The target was a DNA transformation competency protein from Helicobacter bizzozeronii.

Target sequence: MLLPLKETQHHFVDFANQDKHYAIIQRADESITSNQALVRSLVGTYILNRESINHIDDQIRYESVRLQSSQKVWEVFENLVASKHSIYTNAKMDRDIKVINIALLKDSSAQNIASVQIVAKLFYEGKPTYEKRYHITLSYAFNTPKLDYEPMPKNPTGFEVNAYSIVELSPLKNP

Starting nanobody, numbered sequentially along the chain: EVQLVESGGGLVQAGGSLRLSCVASGITLSGHALAWYRQPPGNERDWVATINRAGTTYADSVKGRFTVSRDNAKNTLYLQMNSLEPEDTATYYCWDASHLIWGQGTLVTVSS

Modelled complex:
């Protein structure tokens, strides 16, 4: 997964979302640091796959979301995609997602929770129409991976989102 | 290979009825969120109706005239269209939200 001593070590959330040039910094406490970095990467990637729409690789990303969602989370998402205002069905609309931050929270009942802020920019025929901020809360778990004997298994970590909530935020206020 | 094939379109006079079918192959439709869309000539594709586990919903322009249903044994989604109006003229598409897949469409023409 992460590389040994030097490769597991780094500022990981931004690597997954924004800047592929970030270096892996250190491997001082691999179990704690690399676990948090892996989780942030999985959470960020899941949100990017679920919330972005480009009409080019949507089906590939959609399958990734399905494989990493519990049945309940998937059915809610599927219903939104099938709904009246689904942007998946308008070939002229795209949606770009920027993950602003990912906070990993640990519930006292051992439930893993991520709190994420994103910016979604909507385009019509390639021209920006509006930009909105959202707060996403999700819970996740790691299940025993289903091995399929392919050289590149589709969900090797067993990452699964078990609850997903997205709400629009008010415009930012000055501090 | 997942494929959706619509049929049942054609020419009908205003006030008439048609039933469209969308047969799936390569997947089972049971439990999926499914929808009908239509594209009038020269216009964008418009939502018509959705069926999912929670029930059915309809665009205001077709409420009371159109009924969406599915037959899981035949792996088929239906759209019953009654009291057709010339404004219903369009190519009708079925959509499987579980796989992001469209059918190829079936043309409905409603003459006055």
């Amino acid at each position: 997964m992460l590389l040994p001593l030097k490769e597991t070590q780094h500022h990981f959330v931004d690597f997954a979302n924004q800047d592929k040039h970030y270096a892996i910094i250190q491997r001082a406490d691999e179990s704690i640091t690399s676990n948090q970095a892996l989780v942030r990467s999985l959470v960020g990637t899941y949100i990017l796959n679920r919330e972005s729409i480009n009409h080019i690789d949507d089906q590939i990303r959609y399958e990734s979301v399905r494989l990493q969602s519990s049945q309940k989370v998937w059915e809610v998402f599927e219903n939104l995609v099938a709904s009246k205002h689904s942007i998946y069905t308008n070939a002229k609309m795209d949606r770009d997602i920027k993950v602003i931050n990912i906070a990993l929270l640990k519930d006292s009942s051992a439930q893993n929770i991520a709190s994420v802020q994103i910016v979604a920019k909507l385009f019509y025929e390639g021209k920006p129409t509006y930009e909105k901020r959202y707060h996403i809360t999700l819970s996740y778990a790691f299940n025993t991976p289903k091995l399929d004997y392919e050289p590149m298994p589709k969900n090797p970590t067993g990452f699964e989102v078990n609850a997903y909530s997205i709400v629009e935020l008010s415009p930012l206020k000055n501090p | 290979e997942v494929q959706l094939v619509e049929s049942g379109g054609g020419l009908v006079q205003a006030g008439g009825s048609l039933r469209l079918s969308c047969v799936a192959s390569g997947i089972t439709l049971s439990g999926h969120a499914l929808a009908w869309y239509r594209q009038p000539p020269g216009n964008e594709r418009d939502w018509v109706a959705t069926i999912n586990r929670a029930g059915t919903t309809y665009a205001d322009s077709v409420k009371g005239r159109f009924t969406v249903s599915r037959d899981n044994a035949k792996n088929t989604l239906y759209l019953q269209m009654n009291s057709l109006e010339p404004e219903d003229t369009a190519t009708y598409y079925c959509w499987d939200a579980s796989h992001l897949i469209w059918g190829q469409g079936t043309l409905v023409t409603v003459s006055s």

All structures and binding effects described here were computed, not measured.

## Variant 1: position 100

L100I gave a far worse predicted binder. In the template, the starting nanobody, L100 of CDR3 lay against target D58, Q59, Y62 and Y88, and its backbone hydrogen-bonded to Q59. With isoleucine, no reliable complex emerged. Both residues are hydrophobic and equal in size, so branching next to the backbone may have been a poor fit.

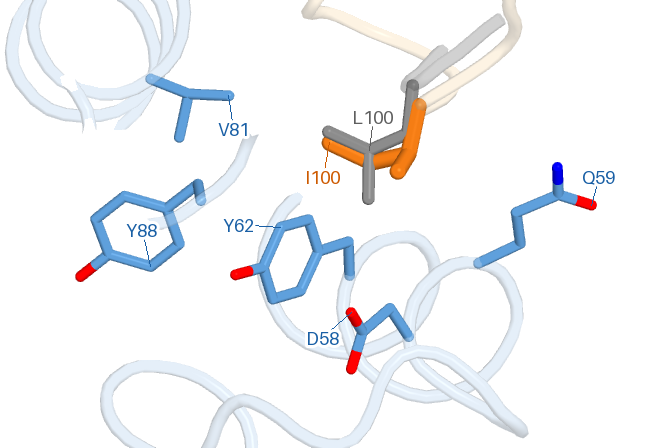
L100I beside target D58, Q59, Y62, V81 and Y88, with the old side chain gray, the new one orange and target residues blue. Throughout, dashed lines are the polar contacts of just the one model drawn; a bond that most other predictions lack is treated as absent in the text.

## Variant 2: positions 50 and 53

Under T50I/R53K, predicted affinity dropped sharply. Both positions lie in CDR2, where T50 had rested on target A82 and hydrogen-bonded to its backbone, and R53 had formed a salt bridge with target E75. Lysine kept the charge, while isoleucine removed the hydroxyl. The variant could not be placed with confidence, and it did not separate the two effects.

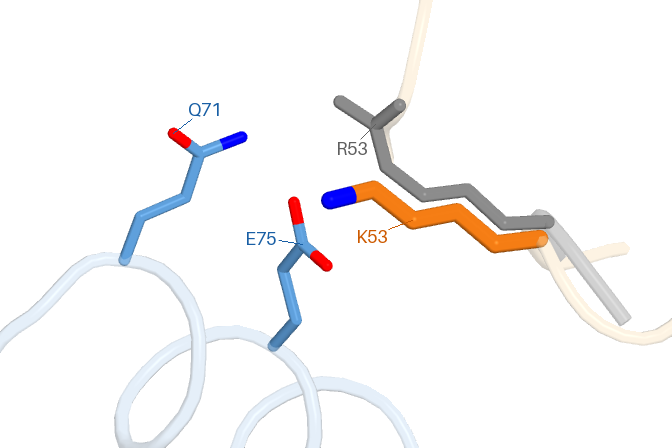
R53K near target Q71 and E75, with the variant laid onto the template's pose.

## Variant 3: position 97

A97T came out far behind the template in the prediction. This CDR3 alanine had nestled against target V81 and A82, with a backbone hydrogen bond to Y62. Threonine yielded no convincing pose, perhaps because a branched, polar side chain did not suit that close, nonpolar contact.

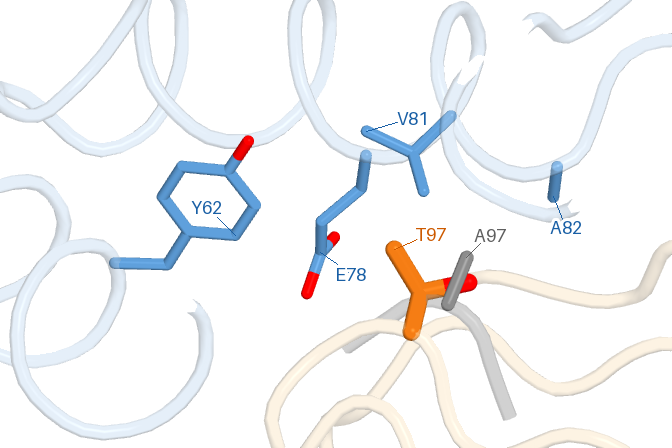
A97T among target Y62, E78, V81 and A82.

## Variant 4: positions 32 and 101

H32W/I101V made little difference to predicted binding. Position 32 in CDR1 only grazed target E78, and position 101 in CDR3 only grazed Q59, both before and after. Binder A33 lost its backbone hydrogen bond to E78 without an evident net cost. These side chains appeared peripheral, and the template was kept.

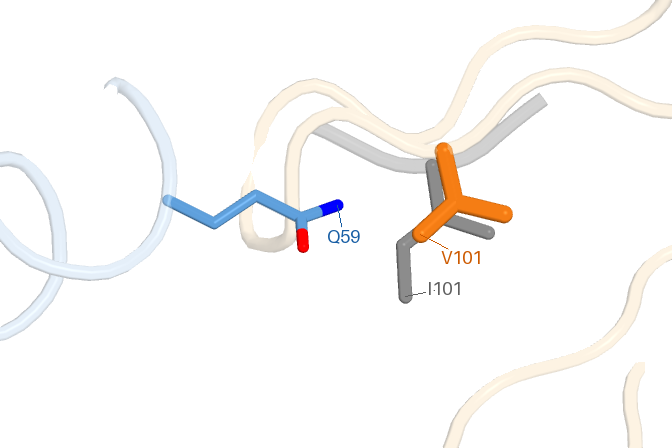
I101V next to target Q59.

## Variant 5: position 98

With S98K, computed affinity stayed about where it was. The CDR3 serine had hydrogen-bonded to target E78, whereas lysine merely brushed Y62, R66 and E78 and formed no salt bridge. Binder W95 gained contact with target A82, while T50 lost its packing there and framework Y37 lost its hydrogen bond to target T89. The serine's bond seemed dispensable, but the change was not adopted.

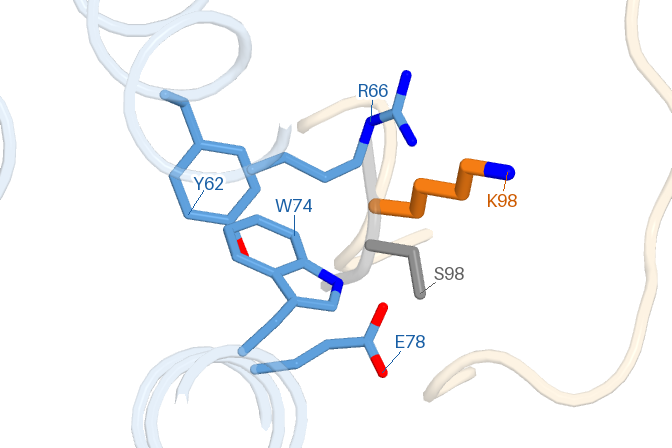
S98K with target Y62, R66, W74 and E78.

## Variant 6: positions 53 and 98

R53K/S98I was predicted to fall well short of the template. It shortened the side chain that paired with target E75 and replaced the serine bonded to E78 with a branched hydrocarbon. No dependable pose was found. Isoleucine may have been awkward beside the glutamate, but this variant alone could not assign the loss.

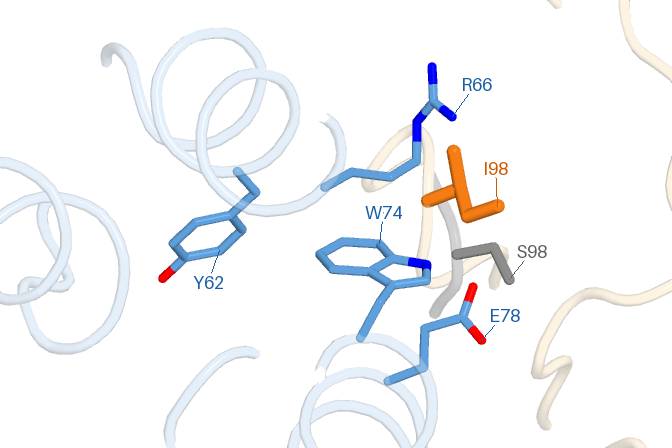
S98I with target Y62, R66, W74 and E78.

## Variant 7: position 97

A97Y produced a much weaker binder in the model. A large ring replaced the methyl group that had touched target V81 and A82, and the complex was no longer confidently predicted. Together with the threonine result, this suggested little spare room against that target helix.

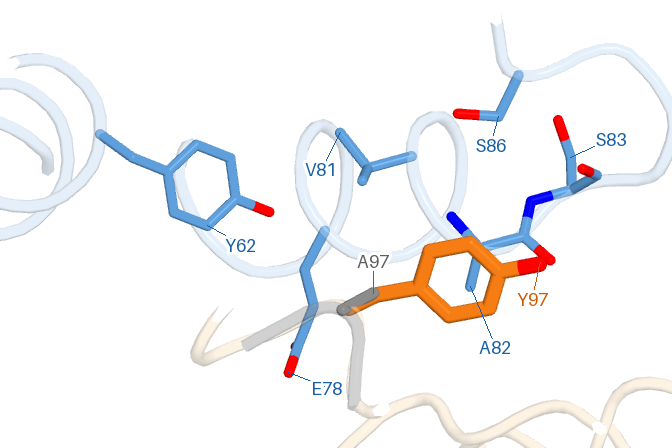
A97Y laid onto the template's pose, near target Y62, E78, V81, A82, S83 and S86.

## Variant 8: position 100

Under L100Y, modelled affinity moved downward. Tyrosine packed against target D58, Q59, Y62 and V81 and hydrogen-bonded to D58 and the backbone of Y88, but leucine's backbone bond to Q59 was gone. Binder W95 gained contact with A82, and S98 a backbone bond to E78. Binder A97, however, lost its bond to Y62 and its packing against V81 and A82. The ring seemed to fit at the expense of the neighboring loop contacts.

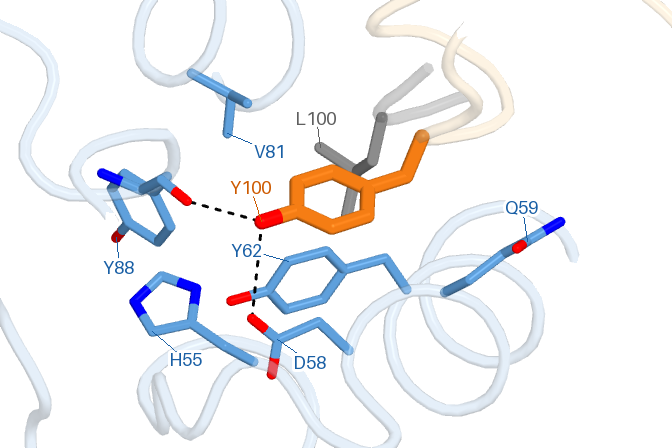
L100Y surrounded by target H55, D58, Q59, Y62, V81 and Y88.

## Variant 9: positions 95 and 97

W95G/A97G finished far below the template in the calculation. It stripped CDR3 of the tryptophan lying on target T89 and the methyl group against V81 and A82, and no credible pose remained. Lost packing and a more flexible loop were both plausible causes.

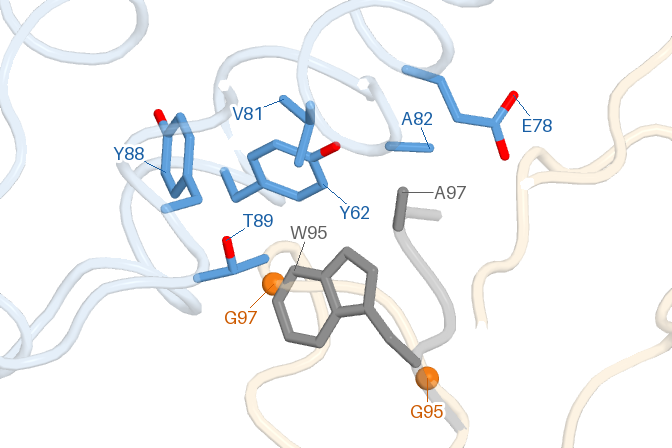
W95G/A97G laid onto the template's pose, with target Y62, E78, V81, A82, Y88 and T89.

## Variant 10: position 98

S98D made for a far poorer predicted binder, with no trustworthy pose. Where serine had hydrogen-bonded to target E78, aspartate brought a negative charge. Binder D96 already sat close to that glutamate, so added repulsion was a likely explanation.

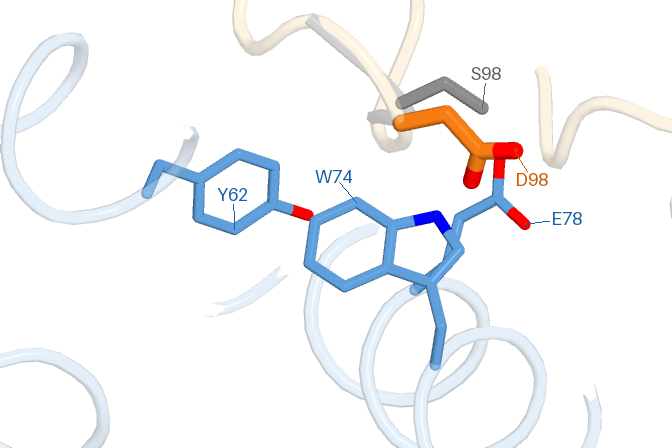
S98D laid onto the template's pose, beside target Y62, W74 and E78.

## Variant 11: position 50

With T50I alone, expected affinity fell steeply, and the nanobody found no settled position. Isoleucine kept threonine's branching but was bulkier and could not hydrogen-bond to the backbone of target A82. This change was therefore enough to account for the loss seen with T50I/R53K.

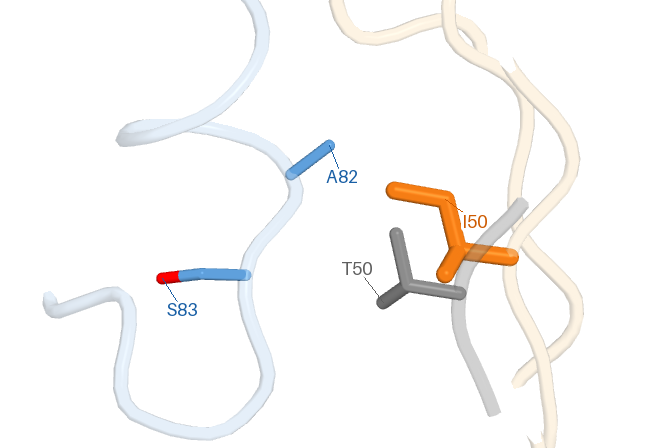
T50I beside target A82 and S83.

## Variant 12: positions 31 and 50

G31Y/T50I trailed the template in the prediction. In CDR1, G31 had only skimmed target E78, and tyrosine made no lasting contact. I50 still lay against target A82 but lacked the hydrogen bond, consistent with a role for the threonine hydroxyl, and binder A33 lost its backbone bond to E78. The contacts did not explain why the pair suffered less than T50I alone.

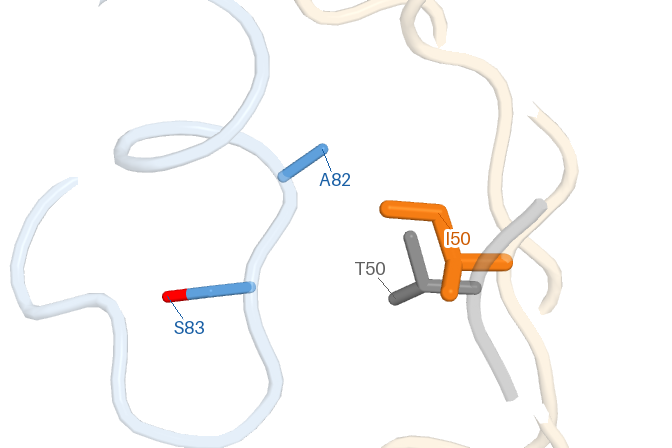
T50I, in the variant also carrying G31Y, beside target A82 and S83.

## Variant 13: position 98

S98A gave a better predicted binder. Alanine traded serine's hydrogen bond to target E78 for packing against the same residue, and binder W95 gained a hydrogen bond to the backbone of target V81. The small side chain may have let CDR3 settle more favorably on the helix. This variant became the template.

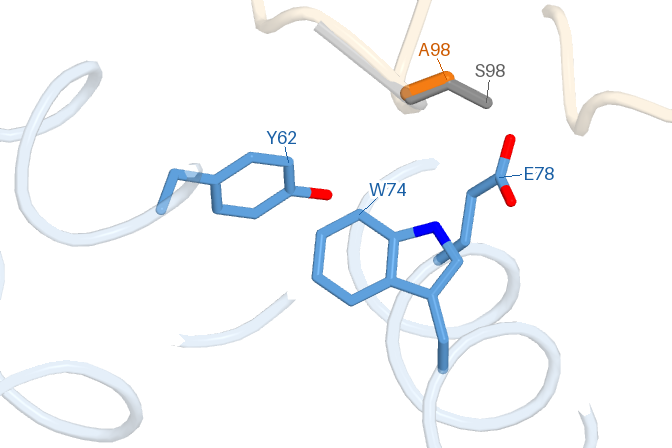
S98A with target Y62, W74 and E78.

## Variant 14: position 100

Under L100F, computed affinity declined. Phenylalanine touched target D58, Y62 and V81 but gave up leucine's contacts with Q59 and Y88. Binder W95 lost its new bond to V81, and A97 lost its bond to Y62 and its packing against V81. As with tyrosine, a ring appeared to unsettle the loop in this setting, so the template kept leucine.

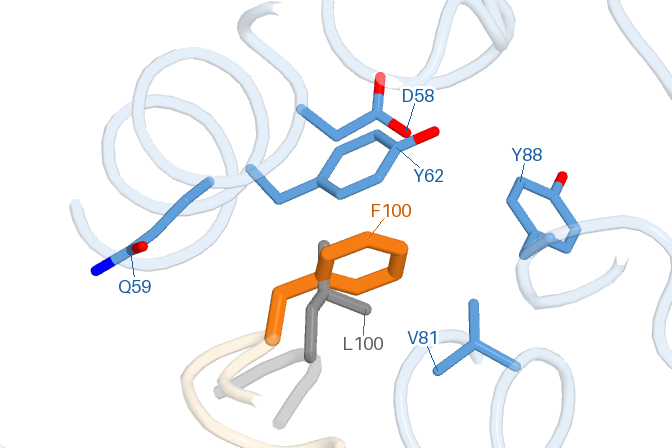
L100F among target D58, Q59, Y62, V81 and Y88.

## Variant 15: positions 95 and 97

W95V/A97L was modelled as far inferior to the template and had no reliable pose. Valine was much smaller than the tryptophan that had spanned target V81 and T89, and could not replace its hydrogen bond. Leucine added bulk where alanine had met V81 and A82. Either could have been responsible, although crowding at position 97 matched the earlier results.

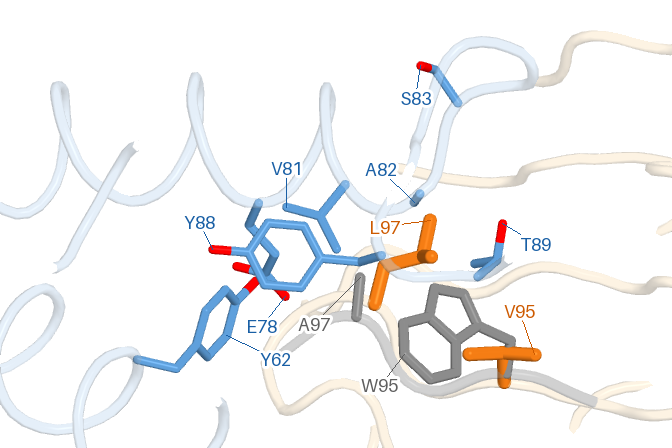
W95V/A97L laid onto the template's pose, with target Y62, E78, V81, A82, S83, Y88 and T89.

## Variant 16: position 53

R53K by itself left predicted binding essentially unchanged. Lysine preserved the salt bridge to target E75, though not arginine's packing against it, so the charge seemed to matter more than the shape. Although the template now differed, this pointed to T50I and S98I as the likelier causes of the earlier paired losses. Arginine was retained.

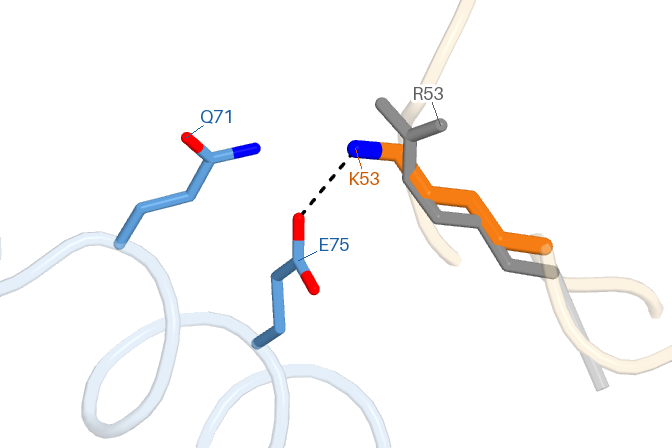
R53K near target Q71 and E75.

## Variant 17: positions 98 and 100

With A98N/L100F, predicted affinity moved upward. N98 kept alanine's packing against target E78, added a hydrogen bond to it, and bonded through its backbone to R66, which binder H99 now also touched. F100 lay against target Q59, Y62, F77 and V81, in place of leucine's D58, Q59, Y62 and Y88. Binder W95 lost its bond to V81, and A97 lost its bond to Y62 and its contact with A82.

L100F alone had been unfavorable on the same template, so asparagine made the difference when phenylalanine was present. Its neutral amide could bond to E78 without aspartate's repulsion, perhaps giving the loop a replacement anchor. A98N was never tried alone, which left open whether the ring contributed. Both changes entered the template.

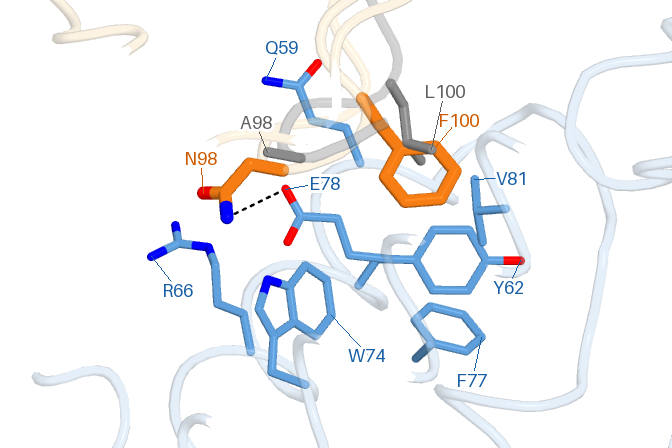
A98N/L100F with target Q59, Y62, R66, W74, F77, E78 and V81.

## Variant 18: position 95

W95F came out ahead of the template in the prediction. Tryptophan had covered target V81, A82 and T89, and phenylalanine kept V81 and T89. Binder A97 gained packing against E78, while F100 picked up D58 and left F77. The tryptophan had already lost its hydrogen bond, so a smaller ring may have preserved the useful packing while letting the loop adjust. The change was kept.

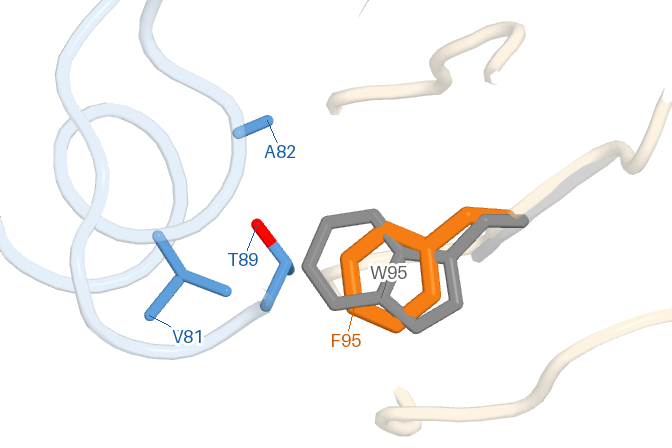
W95F against target V81, A82 and T89.

## The final design

The best design carried W95F/S98N/L100F relative to the start. It was predicted to bind far better than the starting nanobody, with a confidently modelled interface.

Final sequence: EVQLVESGGGLVQAGGSLRLSCVASGITLSGHALAWYRQPPGNERDWVATINRAGTTYADSVKGRFTVSRDNAKNTLYLQMNSLEPEDTATYYCFDANHFIWGQGTLVTVSS

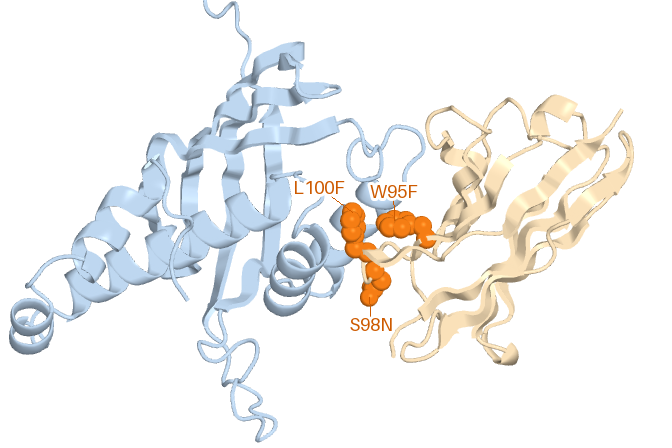
The final complex, with the target pale blue, the binder pale orange and the side chains that differ from the start as orange spheres.

## What the predictions favored

The predictions favored a closely fitted CDR3 against the target's helical surface around Y62, E78 and V81. Binder position 95 did best with phenylalanine spanning V81 and T89, while glycine and valine appeared only in unfavorable pairs. Position 97 favored alanine, and every variant that replaced it fared far worse.

At binder position 98, alanine improved on serine, and asparagine bonded to target E78 and R66 did better still alongside F100. Lysine brought no gain, aspartate was one to avoid, and isoleucine was suspect. Position 100 favored a hydrophobic side chain against target D58, Q59, Y62 and Y88: leucine, or phenylalanine when paired with N98. Isoleucine did badly there, and rings cost predicted affinity without N98.

In CDR2, the models favored threonine at 50, bonded to the backbone of target A82, over isoleucine, and accepted either arginine or lysine at 53 opposite E75. Binder positions 32 and 101 tolerated the changes tried.

The rest of the final interface was never varied, so its preferences remained unknown. Binder A33 met target E78, N52 bonded to N79, and D96 still sat near the like charge of E78. From the framework, Y37 and W102 met target T89, W47 lay on K84, and E44 paired with K92 and bonded to Y124, close to the like charge of E125. Among the positions explored, the predictions most clearly disfavored added bulk at 97, negative charge at 98, and isoleucine at 50 or 100.